The target is PH domain-containing protein DDB_G0287875 from Dictyostelium discoideum.

Target sequence: SKGKSGWLLRKRPGRYDKLYSVSKADKYLRLYENEDTDNDPLYELSLENSIIELKQDLHLQLTLGNSERYIFTHESESEIVSWAQELQATMN

Starting nanobody sequence, with both chains numbered sequentially: AVQLQASGGGFVQPGGSLRLSCAASGFTFNSNEMGWFRQAPGKEREFVSEWDSKGHDIEYADSVKGRFTISRDNSKNTVYLQMNSLRAEDTATYYCARYEWRDDAWDIWGQGTQVTVSS

This is the structural model for those sequences.
């Protein structure tokens, strides 16, 4: 995997939160408040032993090894598909 | 059967503290979105707090900010609500619930635990 960066929408009760998302070869998905990635991420999610599922409604479900779930989407179908492919490739 | 069970309620004087627990049975936590709600007699159920595993998305109702703290212990399949500086208006039955993103709804509710704050 070459890594990927970009905005994702994270599903919350009654809303979506926009998070600047960064995937790198170290097998972490980092979620930032904005594009200034010199700051600490809001979330640092280990992809080891995780499961990636792209659902019918174009929501990407990430289930971590500790059973925590994160639900993402994007306005662009091609972008959310690209994220699913990137995360799956990073886990391999 | 899937259940959430809230416990830890009781009688306490104003200014006191209580810690509520919400334990899952028949189901393992597989969501990082659990919430606390409360309902006083004659009133609608209201939101108190919700939990995200990293703590950055923890939300509190304005009426409890700075006084209540939500936490969790995944090894015990349990979520907690630490309630400090309790006031008479905090008197209510407290419920915990699990959020289901597919329906954008709180789909599993515990039986409540009574908190009574009175002199």
């Amino acid at each position: 995997s070459k890594g990927k960066s970009g905005w994702l929408l994270r599903k919350r009760p009654g809303r979506y939160d926009k998070l600047y998302s960064v995937s790198k070869a170290d097998k972490y998905l980092r979620l930032y408040e904005n594009e200034d990635t010199d700051n600490d991420p809001l979330y640092e999610l280990s992809l080891e032993n995780s499961i990636i599922e792209l659902k019918q409604d174009l929501h990407l479900q990430l289930t971590l090894g500790n059973s925590e779930r994160y639900i993402f989407t994007h306005e662009s179908e091609s972008e959310i598909v690209s994220w699913a492919q990137e995360l799956q490739a990073t886990m391999n | 059967a899937v259940q959430l069970q809230a416990s830890g309620g009781g009688f306490v004087q104003p200014g006191g503290s209580l810690r509520l627990s919400c334990a899952a049975s028949g189901f393992t936590f597989n969501s990082n979105e659990m919430g606390w709600f409360r309902q006083a007699p004659g009133k609608e159920r209201e939101f108190v707090s919700e939990w995200d595993s990293k703590g950055h998305d923890i939300e509190y109702a304005d009426s409890v900010k700075g006084r209540f703290t939500i936490s969790r212990d995944n090894s015990k399949n349990t979520v907690y609500l630490q309630m400090n500086s309790l006031r008479a208006e905090d008197t209510a039955t407290y419920y915990c619930a699990r959020y289901e993103w597919r329906d954008d709804a709180w789909d599993i509710w515990g039986q409540g635990t009574q908190v009574t704050v009175s002199s």

All structures and binding changes are computed rather than measured, and come from a model that evaluates predicted interfaces.

## Candidate 1: E50H/W101M

With E50H/W101M, predicted binding is greatly reduced. In the parent sequence, Glu50 of CDR2 forms salt bridges with target Arg12 and Arg15, while Trp101 of CDR3 lies against target Lys55, His59 and Ile71. The candidate cannot be placed reliably on the target. Loss of the negative charge, the broad aromatic surface or both could be responsible.

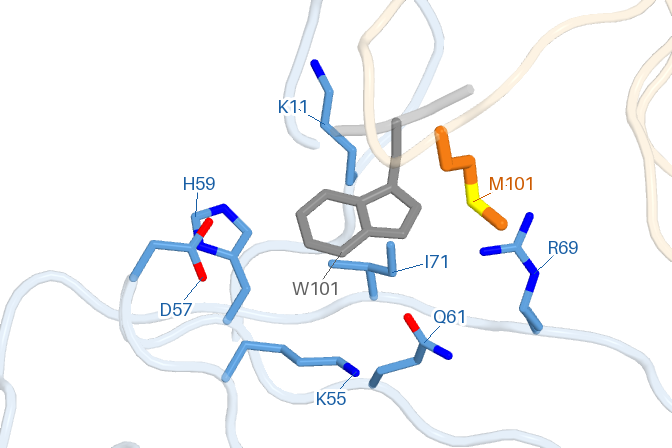
W101M near target Lys55, His59 and Ile71, with the old side chain gray, the new one orange and target residues blue. Here and below, any dashes link polar atoms that lie close in one sampled model; only those that persist from model to model count as bonds in the text.

## Candidate 2: E50D/W106Y

The pair E50D/W106Y improves predicted binding and is carried forward. The shorter Asp50 keeps the salt bridge to target Arg12 but gives up Arg15 and Pro13, and Tyr106 only grazes target Pro13, where tryptophan had rested. In CDR1, Asn30, Asn32 and Glu33 gain contacts with target Arg69, although Glu33 loses its bridge to Arg12. Since both substituted positions lose contact, the benefit may come from this rearrangement.

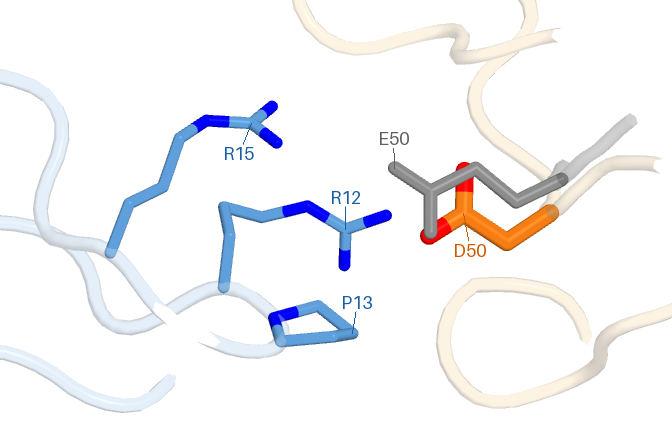
E50D beside target Arg12, Pro13 and Arg15.

## Candidate 3: H56Q

H56Q alone sharply reduces predicted binding. His56 of CDR2 makes only marginal contact with target Leu42 in the parent sequence, yet the glutamine variant has no dependable binding geometry. The contacts do not explain so large a loss.

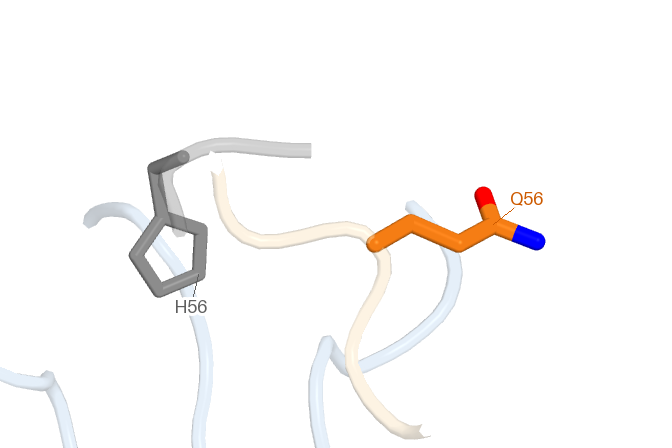
H56Q, with the parent binder overlaid on the new pose.

## Candidate 4: E59D/Y106V

Predicted binding is much reduced by E59D/Y106V. In the parent sequence, Glu59 pairs with target Arg15 and Tyr106 brushes target Pro13. One substitution shortens an acid and the other removes an aromatic ring, but the resulting complex is too uncertain to separate their effects.

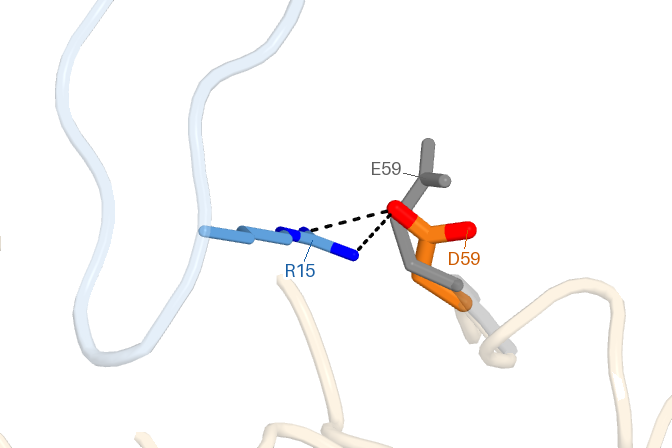
E59D and target Arg15, with the parent binder overlaid on the new pose.

## Candidate 5: W51I/E59D

For W51I/E59D, predicted binding is greatly improved, and this becomes the parent sequence. Asp59 preserves the salt bridge to target Arg15, and Ile51 lightly meets target Arg12, whereas Trp51 had no consistent contact. CDR1 trades contacts with target Arg69 for hydrogen bonds from binder Asn30 and Ser31 to the backbone of target Asn66 and Ser67.

The smaller residue at 51 may let the loops settle differently, though its effect is not isolated. Because Asp59 is tolerated here, Val106 becomes the likelier cause of the loss in candidate 4.

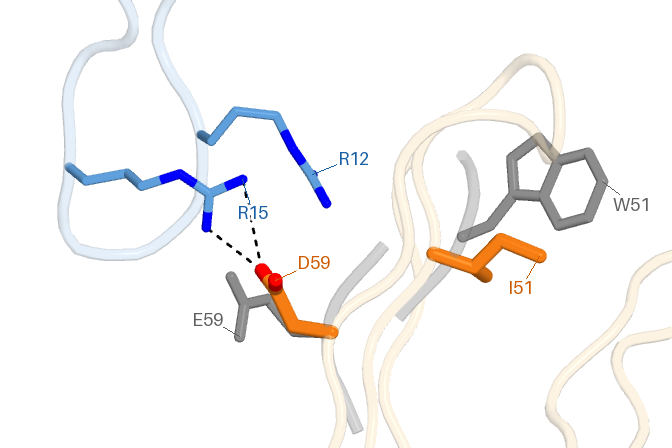
E59D and W51I with target Arg12 and Arg15.

## Candidate 6: D59E/Y106R

D59E/Y106R strongly reduces predicted binding, leaving the binder's position unresolved. Both aspartate and glutamate at binder position 59 have paired with target Arg15, so suspicion falls more on Arg106. It replaces a ring near target Pro13 with a positive charge, which the target's surrounding basic residues may repel.

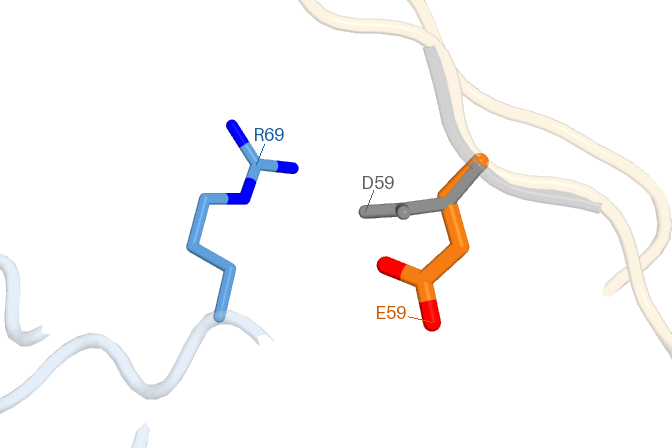
D59E and target Arg69, with the parent binder overlaid on the new pose.

## Candidate 7: E33K/R102D

The charge reversals E33K/R102D bring a large reduction in predicted binding, and no reliable complex emerges. Binder Glu33 had bridged target Arg10 and Arg12, where lysine would probably be repelled. Asp102 might relieve the repulsion between binder Arg102 and target Lys55, but any such benefit is outweighed.

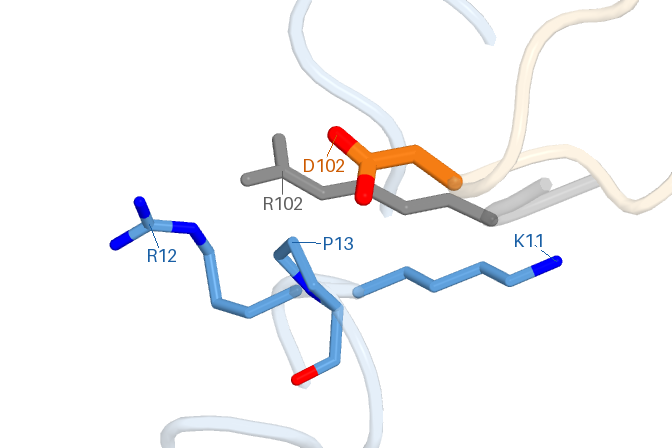
R102D with target Lys11, Arg12 and Pro13, the parent binder overlaid on the new pose.

## Candidate 8: H56M/R102W

Predicted binding is essentially unchanged by H56M/R102W, so the parent sequence stands. Met56 keeps histidine's contact with target Tyr43 but not Leu42. Trp102 removes the positive charge near target Lys55 and only skims target Arg69. Elsewhere, binder Ser53 gains contact with target Glu68, while binder Tyr99 loses target Arg12. These small changes may cancel.

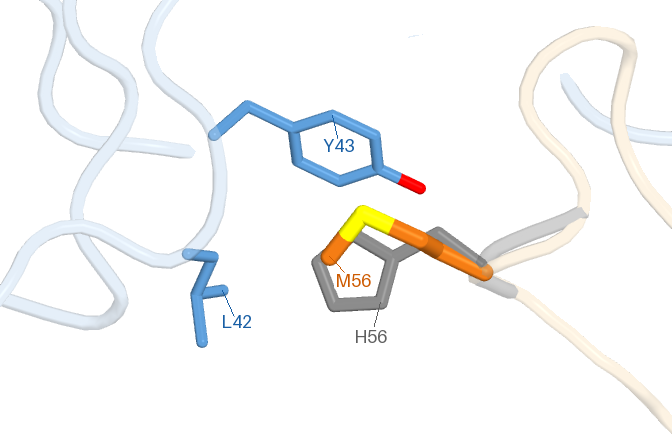
H56M beside target Leu42 and Tyr43.

## Candidate 9: E33N/W101E/D104H

With E33N/W101E/D104H, predicted binding is severely reduced. The substitutions remove the acids that paired with target Arg10 and Arg12 (binder Glu33) and Lys11 (binder Asp104), along with the ring that covered target Lys55, His59 and Ile71. The new arrangement is uncertain, and no single loss can be blamed.

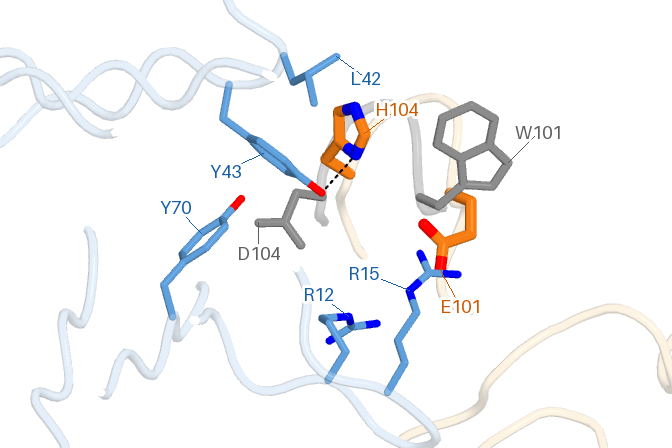
D104H and W101E with target Arg12, Arg15, Tyr43 and Tyr70, the parent binder overlaid on the new pose.

## Candidate 10: N30S/E33Q/K54S

N30S/E33Q/K54S slightly improves predicted binding, and all three substitutions enter the parent sequence. Gln33 exchanges salt bridges for hydrogen bonds to target Arg12 and the backbone of Lys11. Both serines make only faint contact, giving up a hydrogen bond from binder Asn30 to target Asn66 and a salt bridge from binder Lys54 to target Glu68.

Neighbouring residues may compensate. Binder Asp57 switches a salt bridge from target Arg15 to Arg10, and binder Asp52 and Ser53 settle against target Arg12 and Glu68, respectively.

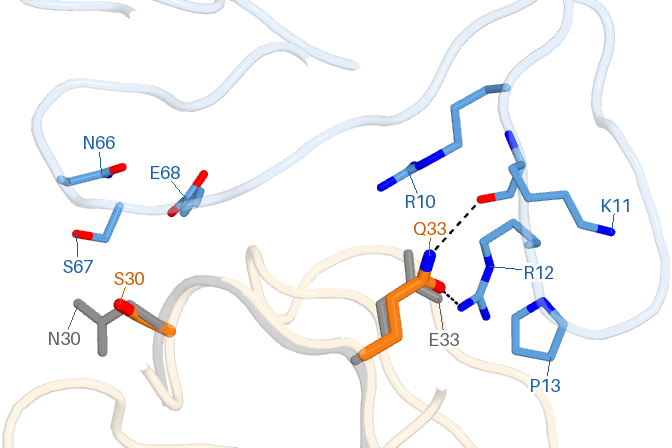
E33Q and N30S with target Arg10, Lys11, Arg12, Asn66 and Ser67.

## Candidate 11: D57W/W101D

D57W/W101D greatly reduces predicted binding and yields no trustworthy placement. Binder position 57 loses the acid that bridged target Arg10 and Arg12, while position 101 presents a small, charged group where a ring had met target His59 and Ile71. Either mismatch could account for the result.

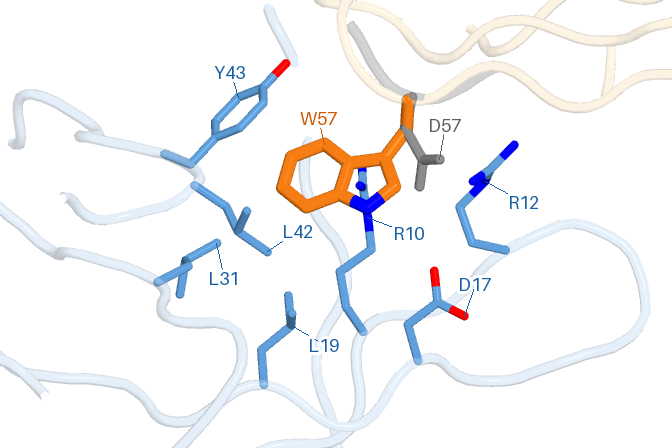
D57W among target Arg10, Arg12, Asp17 and Tyr43.

## Candidate 12: S31Y/S54V

A large reduction in predicted binding follows S31Y/S54V. In the parent sequence, Ser31 hydrogen-bonds to the backbone of target Ser67 and rests against Arg69, while Ser54 sits at the edge of target Tyr43, Glu68 and Tyr70. Larger side chains may crowd this region, although the modelled complex is too uncertain to show it.

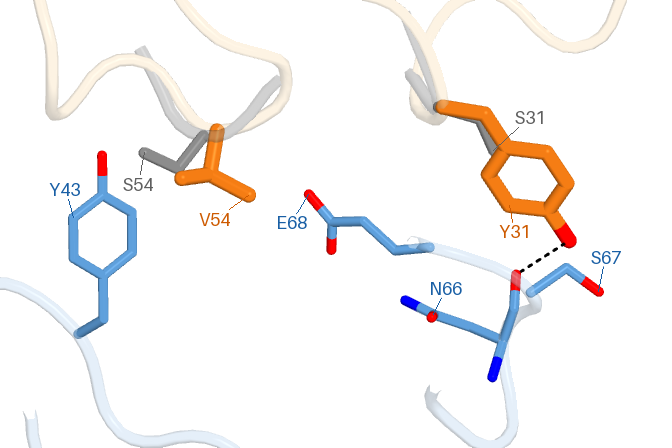
S31Y and S54V with target Tyr43, Asn66, Ser67 and Glu68, the parent binder overlaid on the new pose.

## Candidate 13: S30N/N32R

Predicted binding is sharply reduced with S30N/N32R, and the binder finds no well-defined orientation. Asn30 was accommodated in earlier parent sequences, which makes Arg32 the more probable cause. It puts a long, positive side chain where binder Asn32 lightly touched target Arg69.

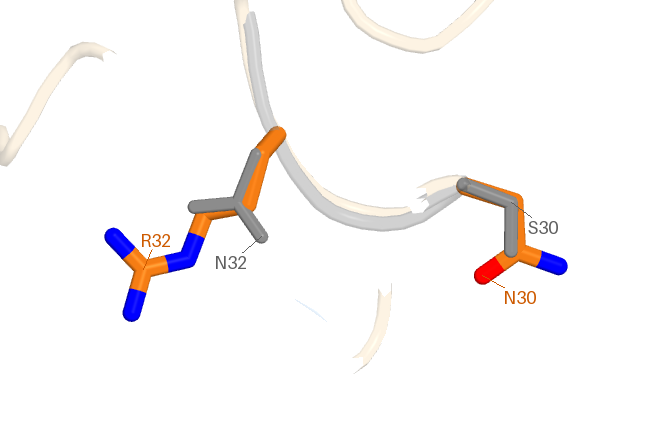
S30N and N32R, with the parent binder overlaid on the new pose.

## Candidate 14: Y106K

The single substitution Y106K strongly reduces predicted binding. Binder Tyr106 had rested against target Pro13, and the lysine's contacts cannot be assigned. Aromatic rings sit well against proline, so lost packing and repulsion from nearby target arginines are plausible causes. This agrees with the losses in candidates carrying Val106 or Arg106.

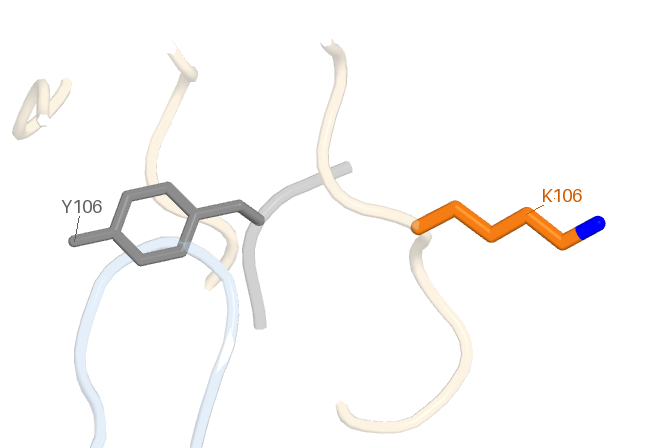
Y106K, with the parent binder overlaid on the new pose.

## Candidate 15: S53E/W101Y

S53E/W101Y leaves predicted binding about the same and is not retained. Glu53 gains a salt bridge to target Arg10, but binder Asp57 loses its own, suggesting an exchange of partners with little net gain. Tyr101 keeps contact with target His59 and Ile71 but not Lys55, so a smaller aromatic ring appears tolerable in this pairing.

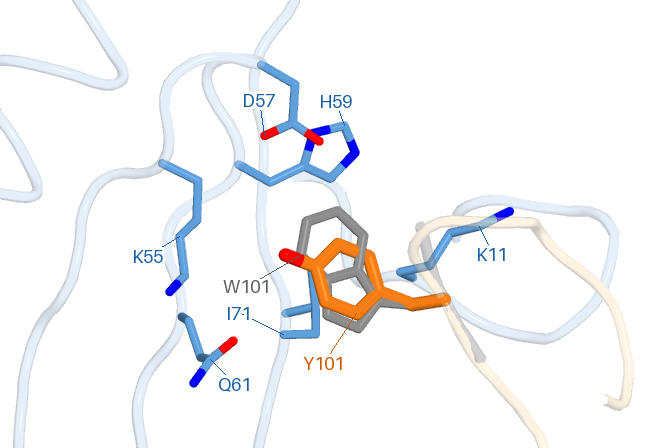
W101Y near target Lys55, His59, Gln61 and Ile71.

## Preferences of the target

The best design overall is candidate 10, whose predicted binding is greatly improved over the start. It carries N30S/E33Q/E50D/W51I/K54S/E59D/W106Y.

Final sequence: AVQLQASGGGFVQPGGSLRLSCAASGFTFSSNQMGWFRQAPGKEREFVSDIDSSGHDIDYADSVKGRFTISRDNSKNTVYLQMNSLRAEDTATYYCARYEWRDDAYDIWGQGTQVTVSS

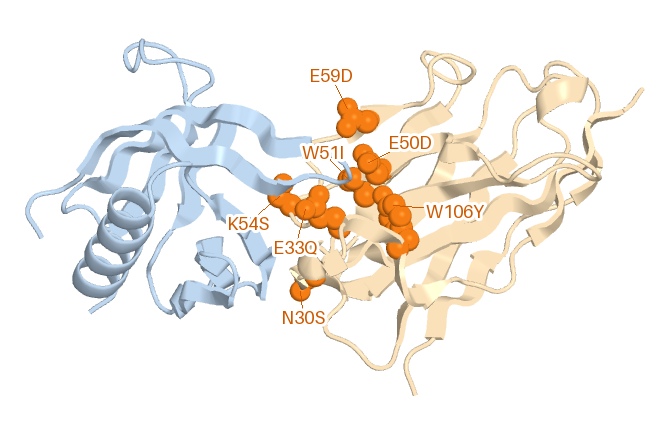
The final complex, with the target pale blue, the binder pale orange and side chains that differ from the start as orange spheres.

The predictions favor an acidic binder surface facing the target's basic stretch. Binder Asp50, Asp52, Asp57 and Asp59 together engage target Arg10, Arg12 and Arg15, and binder Asp104 pairs with target Lys11. At binder position 33, a neutral, hydrogen-bonding glutamine can serve.

They also favor aromatic side chains in CDR3: Tyr99 and Tyr106 against target Pro13, and tryptophan or possibly tyrosine at 101 against target His59 and Ile71. Small polar residues at binder positions 31 and 53 reach the target backbone at Ser67 and Arg69, and the binder's Ile51 with Asp59 accompanies the largest gain.

The clearest binder residues to avoid are lysine at 106 and glutamine at 56, each unfavorable alone. With less certainty, since the substitutions came in groups, the predictions also disfavor positive charge at 32 or 33, bulk at 31 or 54, non-aromatic residues at 101, and removal of the acids at 50, 57 or 104.